Designing a minibinder for an Aeromonas DUF2787 family protein

The target is a DUF2787 family protein from Aeromonas.

Target sequence: MTIPFIQEGLPLPVGAPLMALLSQALHQQDINLAEHQHIVFNFLNLNYHPLKGGYHPVEIQIARQEAGWQIETIRDLCYAGYHKMCGLEPELAFDFANLRFEHIYLGELEREEASDLYRLWERNFCAYHAIGAYQLTLQLDASYVSTH

Starting binder sequence: RRALLRKVAKLLENLAENPGNYEEEELTRMLSFLATLLERFLDDEEGEEIVELFEEIRDDFGDVAERLEEVVAQLRKILDDEDDEDEDR

Backbone model:
Amino acid sequence: MTIPFIQEGLPLPVGAPLMALLSQALHQQDINLAEHQHIVFNFLNLNYHPLKGGYHPVEIQIARQEAGWQIETIRDLCYAGYHKMCGLEPELAFDFANLRFEHIYLGELEREEASDLYRLWERNFCAYHAIGAYQLTLQLDASYVSTH
Amino acid sequence: RRALLRKVAKLLENLAENPGNYEEEELTRMLSFLATLLERFLDDEEGEEIVELFEEIRDDFGDVAERLEEVVAQLRKILDDEDDEDEDR
Repeated sequence: MTIPFIQEGLPLPVGAPLMALLSQALHQQDINLAEHQHIVFNFLNLNYHPLKGGYHPVEIQIARQEAGWQIETIRDLCYAGYHKMCGLEPELAFDFANLRFEHIYLGELEREEASDLYRLWERNFCAYHAIGAYQLTLQLDASYVSTH
Repeated sequence: RRALLRKVAKLLENLAENPGNYEEEELTRMLSFLATLLERFLDDEEGEEIVELFEEIRDDFGDVAERLEEVVAQLRKILDDEDDEDEDR
């Protein structure tokens, strides 16, 4: 029903809106949390285009721990156009497991800087989800290698 | 917000010094990101001129370095006001 997220000790201000969003996504897919140890959420907008723009793909990884579920990573992906063949790269990466936070243009972020960006990111992501911007794919207990 | 704005100002300074090191598409994406970020973290009064400068850059890349230098100057003024020492500069 509701994902029991571990909130104590989180290095960034992960809010109730994101936690509710992820819980609702699993409920809509009839996922039984008791059966799983690791879940990857892939939020995609099929119209996202290197030239036209659009809603960035978002990858969120959570894992079961003793006290509940831990958010391990959040990645917001973009096309990086360096005239090399454009591919999807993490624009913004929040690695809670290793306490590393990066933005492709700003580089590595200190916790305070990352907290500011995180609040903006979460607000935007939840708003985009609410207007139906994303299609969701889940990976359950599988390797973290995405299918092609 | 102050630590993040300093990082933004430094990135913009680097862009202003060497805008030709970037392809137009990459620069456009970087500047679009920075404009969105600044609009979010600056109040309407602080951000009005900065938004106008970014719109001018989008319309004409011929003056990008000069326009970026002006954005940096506005950000530095905002940061000085937050240090409570040069609010009226």

Every structure and binding outcome described here comes from computational prediction, and none has been measured.

Q: The starting binder is the baseline. What consequence does E69Q have for binding? The binder's Glu69, in helix 4, has no lasting contact with the target.

A: Essentially none is predicted, so the baseline stays. Gln69 also makes no contact, and a charge removed away from the interface probably matters little.

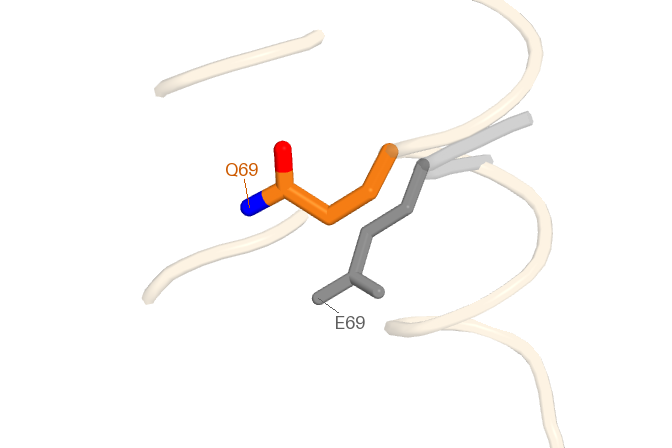
E69Q, with no target residue near enough to draw; close-ups show old side chains in gray, new ones in orange and target residues in blue. Throughout, dashed lines are the polar contacts of just the one model drawn; only those that persist from model to model count as bonds in the text.

Q: Do L4H, E23D and E25D together help or hurt? The binder's Leu4, in helix 1, grazes target Leu106, Glu113 and Asp116. Its loop residue Glu23 makes no steady contact, and its Glu25, in helix 2, brushes target Leu51.

A: They hurt predicted binding badly and are dropped. No reliable binding pose emerges. Polar histidine may suit the spot beside target Leu106 poorly, but the round does not isolate it.

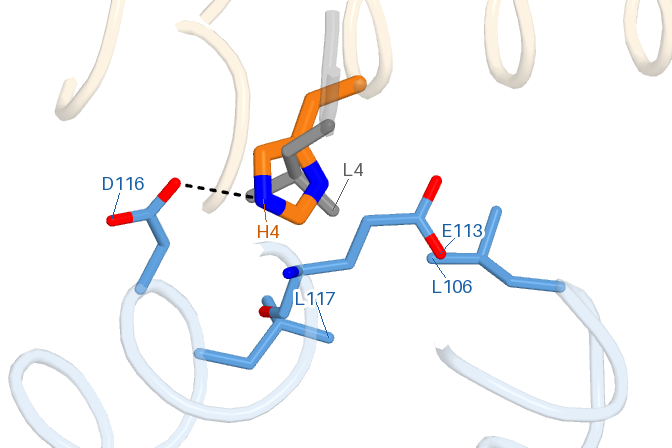
L4H, with target Leu106, Glu113, Asp116 and Leu117.

Q: What do L4Y and E23T do to the interaction? They replace the same lightly touching Leu4 and noncontacting Glu23 of the binder.

A: They are predicted to loosen it greatly, and the baseline holds. Again the binder cannot be placed with confidence. A ring at position 4 may be too bulky, although both rounds also change position 23.

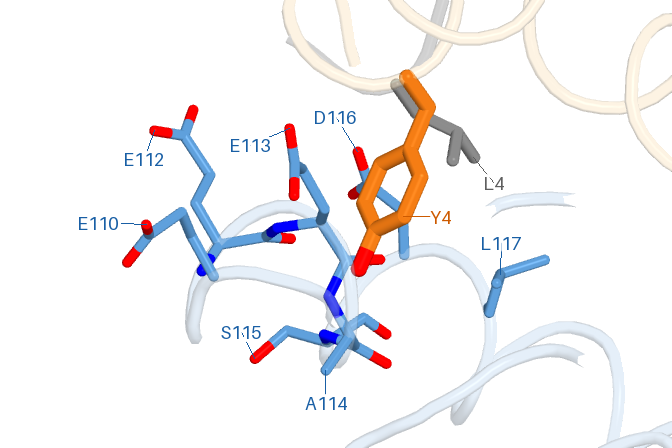
L4Y laid onto the baseline's pose, with target residues Glu110 and Glu112 through Leu117.

Q: Would E23A, E25D and L37D disrupt binding? Besides Glu23 and Glu25, this round changes the binder's Leu37, in helix 2, which lightly touches target Leu117 and Leu120.

A: Yes, severe disruption is predicted, with no dependable pose, and the edits are discarded. Burying a charged aspartate against two target leucines would be costly, which makes L37D a plausible but unproven cause.

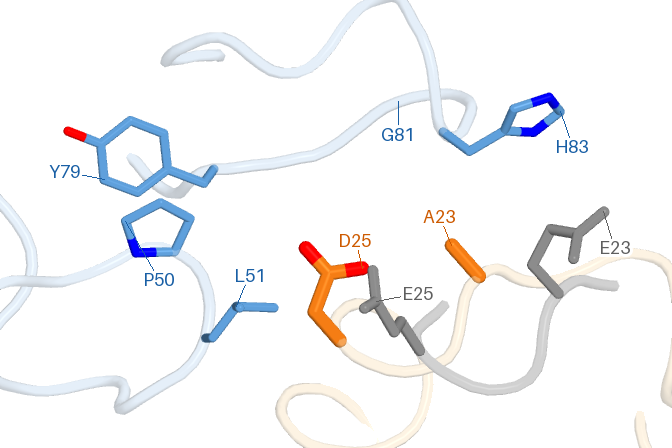
E25D and E23A, with target Pro50, Leu51, Tyr79, Gly81 and His83.

Q: Would the R1G variant be preferred over the baseline? Arg1, at the binder's tip, just reaches target Asp116.

A: Yes, it is predicted to bind better and becomes the baseline. Gly1 keeps the same faint touch, so the contacts do not explain the gain.

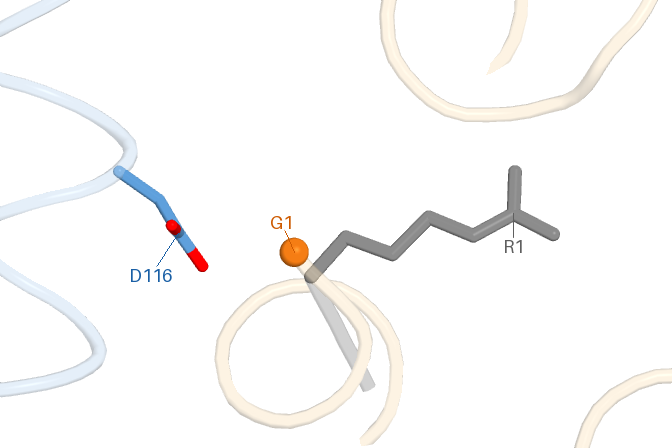
R1G, with target Asp116.

Q: What is the verdict on E26R? In the baseline, the binder's Glu26, in helix 2, skims target Tyr82.

A: Neutral, by prediction, so it is not kept. Arg26 lies against target Tyr105, while the binder's Leu11 loses its packing on that ring. One contact may simply offset the other.

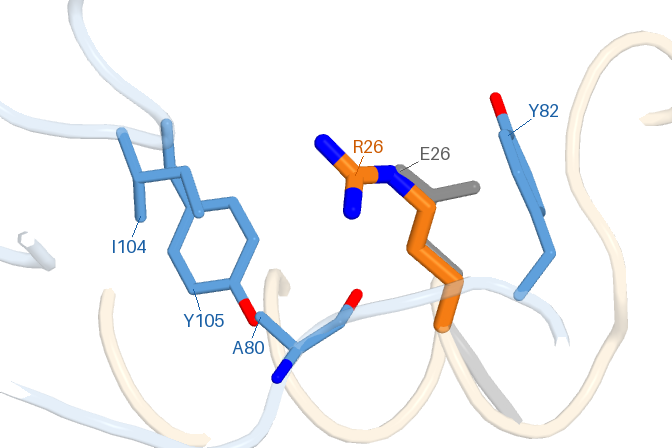
E26R, with target Ala80, Tyr82, Ile104 and Tyr105.

Q: How does F41Q affect binding? The binder's Phe41, in helix 2, rests against target Asp116 and Leu120.

A: Predicted binding is about unchanged, and the baseline stays. Gln41 still meets target Leu120. The binder's Ala3 gains packing on target Glu113, and the backbone of its Leu4 hydrogen-bonds to target Asp116. Meanwhile, its Leu11 leaves target Tyr105 and its Arg40 moves away from target Arg123. The aromatic ring appears dispensable.

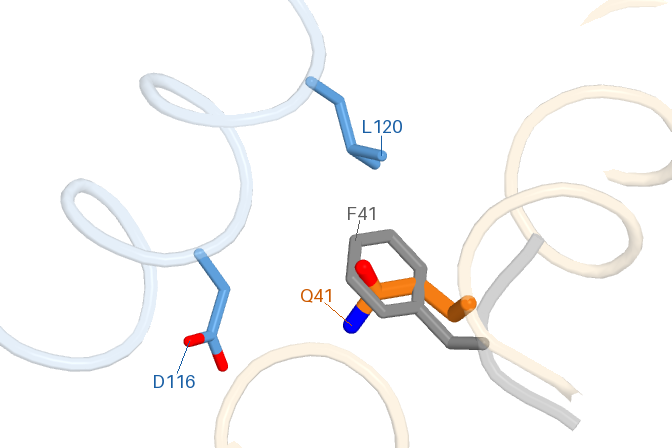
F41Q, with target Asp116 and Leu120.

Q: Do A3N, E26S and L37I help or hurt? The binder's Ala3, in helix 1, sits against target Glu112. Its Glu26 grazes target Tyr82, and its Leu37 grazes target Leu106, Leu117 and Leu120.

A: They hurt predicted binding and are set aside. Asn3 hydrogen-bonds to target Glu112, Ser26 has no steady contact, and Ile37 brushes only target Leu117 and Leu120. The new bond evidently does not outweigh the costs, which cannot be assigned to one edit.

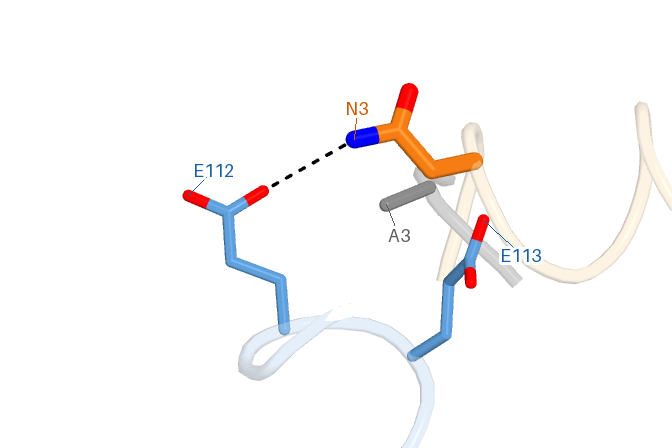
A3N, with target Glu112 and Glu113.

Q: What do L27I, R40D and F41Q, all in helix 2, do to the interaction? The binder's Leu27 has no steady contact. Its Arg40 leans on target Leu120 near the likewise positive target Arg123, and its Phe41 meets target Asp116 and Leu120.

A: They are predicted to tighten it, and all three enter the baseline. Asp40 keeps the Leu120 contact and forms a salt bridge with target Arg123. Gln41 only grazes target Asp116, and Ile27 makes no contact. Since F41Q alone was neutral, turning repulsion into attraction is the likeliest reason, though R40D is not tested alone.

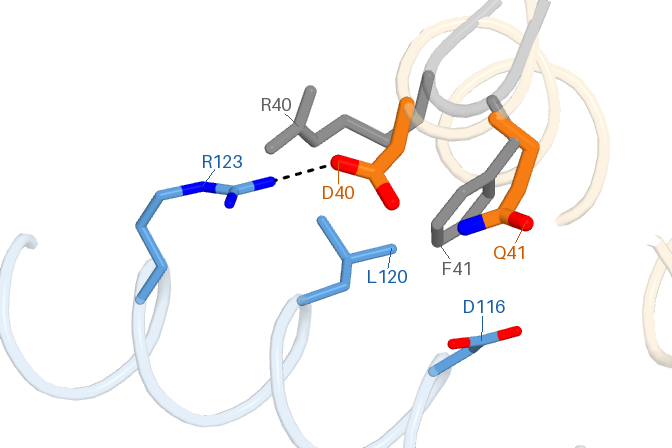
R40D and F41Q, with target Asp116, Leu120 and Arg123.

Q: Would V8I, R29K and L37V disrupt binding? The binder's Val8, in helix 1, brushes target Leu106. In helix 2, its Arg29 brushes target Tyr79, Gly81 and Tyr105, and its Leu37 brushes target Leu106, Leu117 and Leu120.

A: No, they enhance predicted binding and are carried forward. Ile8 still grazes target Leu106, and Lys29 grazes the two tyrosines. Val37 settles against target Leu120, and the binder's Ala3 gains packing on target Glu112. A compact nonpolar residue at 37 may seat the helix better, but the credit belongs to the set.

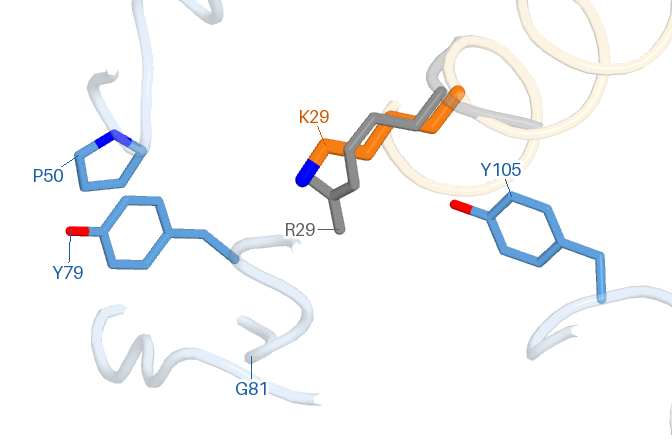
R29K, with target Pro50, Tyr79, Gly81 and Tyr105.

Q: Would a variant with A3L, E26S and F33L be preferred? The binder's Ala3 contacts target Glu112, and its Glu26 now has no steady partner. Its Phe33, in helix 2, nestles against target His103, Tyr105, Leu106 and Leu117.

A: No, the baseline is predicted to bind far better. Leu3 keeps the Glu112 contact, and Ser26 skims target Gly81, Tyr82 and Tyr105. Leu33 meets target Glu91 and Tyr105 but loses the other three partners. Leucine probably cannot span this patch as a flat ring does, though the other edits may contribute.

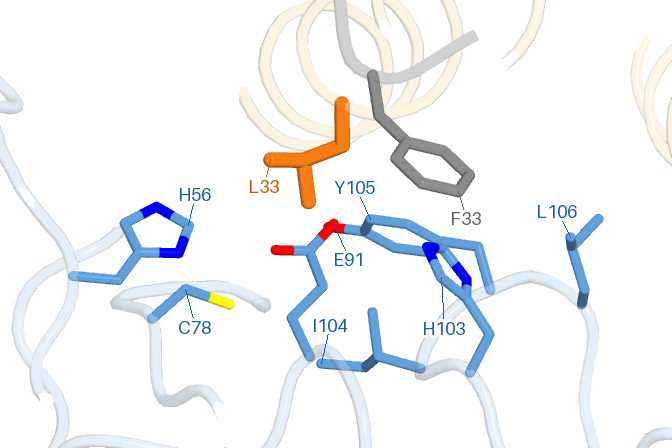
F33L, with target His56, Cys78, Glu91, His103, Ile104, Tyr105 and Leu106.

Q: What is the verdict on K7L, I8E and K29F? The binder's Lys7, in helix 1, lies along target Leu106, Leu109 and Glu113, forming a salt bridge with Glu113 and a hydrogen bond to the target's Glu108 backbone. Its Ile8 grazes target Leu106, and its Lys29 grazes target Tyr79 and Tyr105.

A: Strongly detrimental in the prediction, so the baseline stands. No trustworthy pose is found. Leucine can make neither of lysine's polar bonds, and Glu8 would put a charge near a target leucine. Either could contribute, as could Phe29.

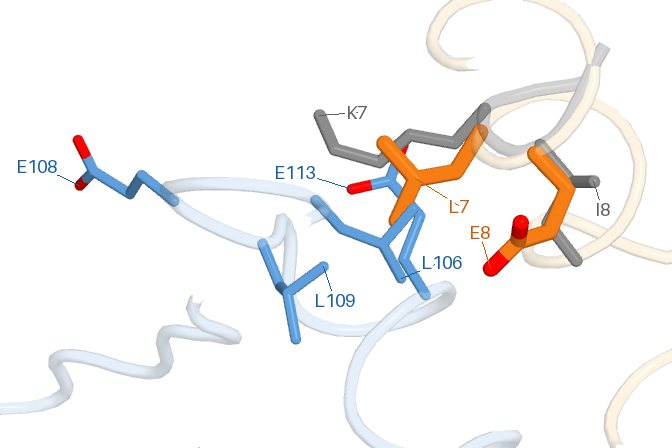
K7L and I8E laid onto the baseline's pose, with target Leu106, Glu108, Leu109 and Glu113.

Q: What consequence do E24D and L34I have? Neither Glu24 nor Leu34, both in the binder's helix 2, steadily touches the target.

A: Predicted binding weakens, and both are dropped. The new residues make no contact either, but others shift. The binder's Lys29 gains a hydrogen bond to the target's Tyr79 backbone, and its Thr36 meets target Leu120. Its Lys7 loses the bond to target Glu108, and its Val37 loses target Leu120. Aspartate and isoleucine favor helices less than the residues they replace, which may alter how helix 2 sits.

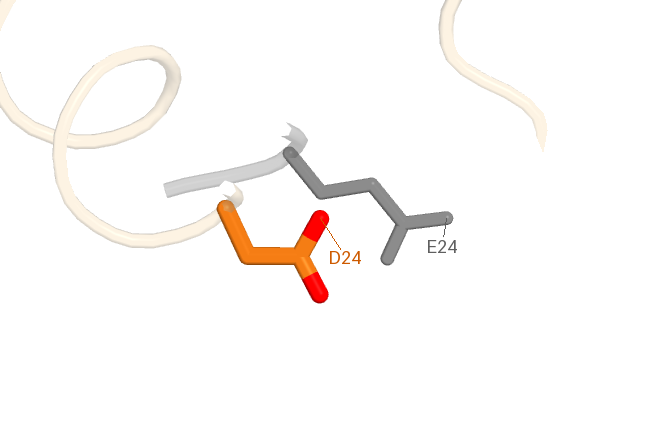
E24D, with no target residue near enough to draw.

Q: Do A3P, E26Q and E45G help or hurt? The binder's Ala3 touches target Glu112, while its Glu26 and its Glu45, in helix 3, have no steady contacts.

A: Neither, according to the prediction, and the baseline remains. Pro3 keeps the Glu112 contact, Gln26 rests on target Tyr82, and Gly45 makes no contact. The added touch on Tyr82 seems to bring little.

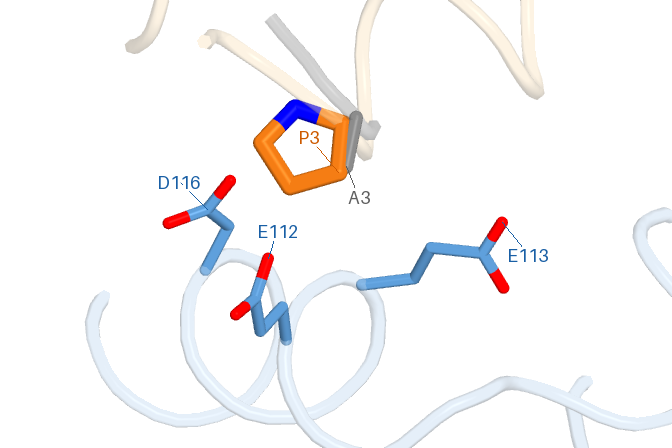
A3P, with target Glu112, Glu113 and Asp116.

Q: What do E26L, F33M and D40Q do to the interaction? The binder's Glu26 has no steady partner, its Phe33 covers target His103, Tyr105, Leu106 and Leu117, and its Asp40 touches target Leu120 and pairs with target Arg123.

A: They are predicted to loosen it sharply and are not kept. Leu26 meets target Tyr82 and Tyr105, but Met33 loses both target leucines, and Gln40 keeps Leu120 without the salt bridge. Those two losses probably outweigh the added packing.

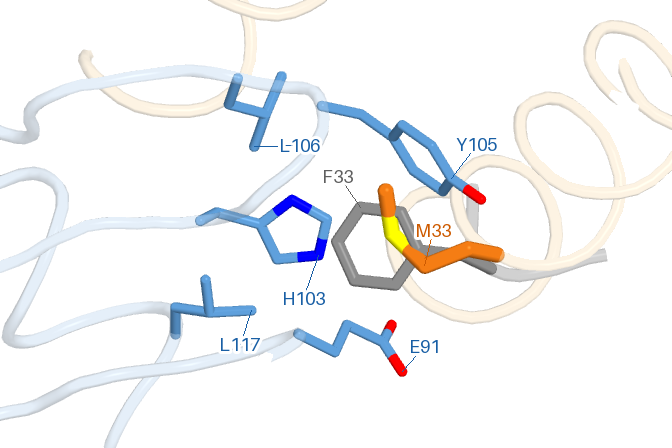
F33M, with target Glu91, His103, Tyr105, Leu106 and Leu117.

Q: Would L4S and L11F, both in helix 1, disrupt binding? The binder's Leu4 now presses against target Asp116 and Leu117, and its Leu11 against target Tyr105 and Leu106.

A: Yes, predicted binding falls steeply, and the baseline stays. Ser4 touches and hydrogen-bonds to target Asp116 but loses target Leu117. Phe11 keeps both partners. Polar bonds may be a poor trade for nonpolar packing at position 4, though crowding by Phe11 is also possible.

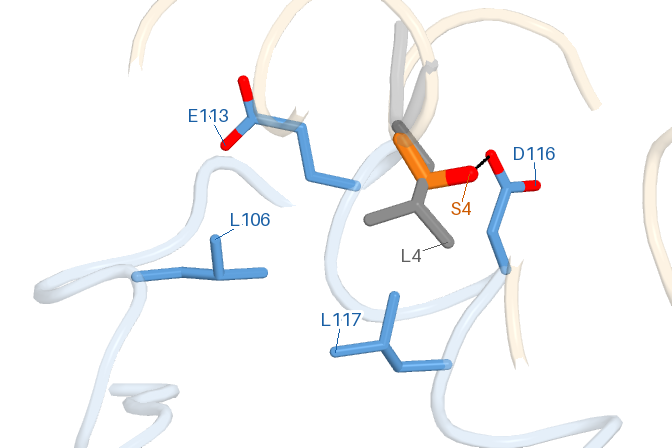
L4S, with target Leu106, Glu113, Asp116 and Leu117.

Q: Would a variant with A9L and E49G be preferred? The binder's Ala9, in helix 1, and Glu49, in helix 3, have no lasting target contacts.

A: Yes, it is predicted to bind better and becomes the baseline. Neither new residue contacts the target, so the interface offers no explanation.

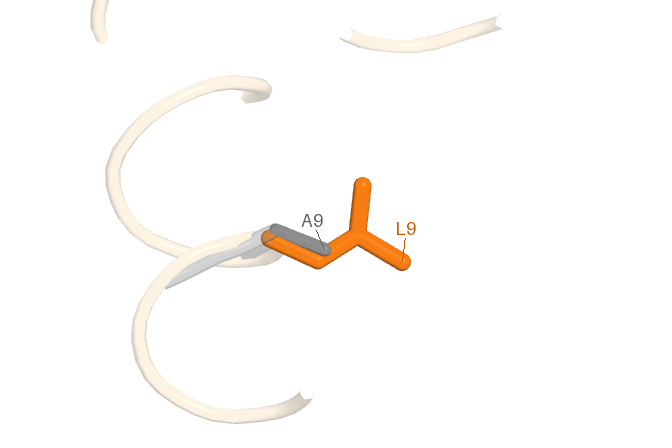
A9L, with no target residue near enough to draw.

Q: What is the verdict on A3P alone? The binder's Ala3 still sits against target Glu112.

A: It is predicted to be neutral and is not adopted. Pro3 keeps that contact. Proline is often tolerated in a helix's first turn, which may be why it costs nothing evident.

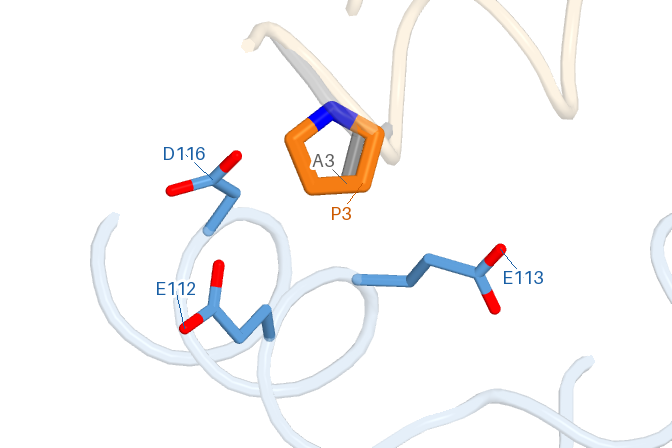
A3P, with target Glu112, Glu113 and Asp116.

The best design carries R1G, V8I, A9L, L27I, R29K, L37V, R40D, F41Q and E49G. It has a confidently modelled interface and is predicted to bind far better than the starting binder.

Final binder sequence: GRALLRKILKLLENLAENPGNYEEEEITKMLSFLATVLEDQLDDEEGEGIVELFEEIRDDFGDVAERLEEVVAQLRKILDDEDDEDEDR

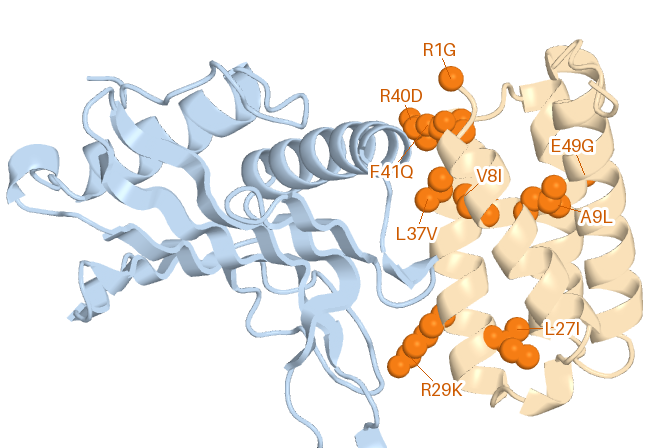
The whole final complex, with the target in pale blue, the binder in pale orange and side chains that differ from the start as orange spheres.

The predictions favor a binder whose first two helices cover the target's His103, Tyr105, Leu106, Leu117 and Leu120 with nonpolar side chains. On the binder, that means an aromatic ring at 33, leucines at 4 and 11, methionine at 30 against target Tyr105, and a compact valine at 37. Two charges complete the fit: binder Lys7 reaches target Glu113 and the Glu108 backbone, and binder Asp40 pairs with target Arg123. Binder position 3 accepts alanine or proline, while 26 and 41 tolerate some polar replacements.

The predictions disfavor replacing the binder's Phe33 or Leu4, removing either salt bridge, or putting acidic residues at 8 or 37 beside the target's leucines. These warnings are inferences from combined edits. Added hydrogen bonds do not guarantee better predicted binding, and residues that never touch the target can still shift it either way.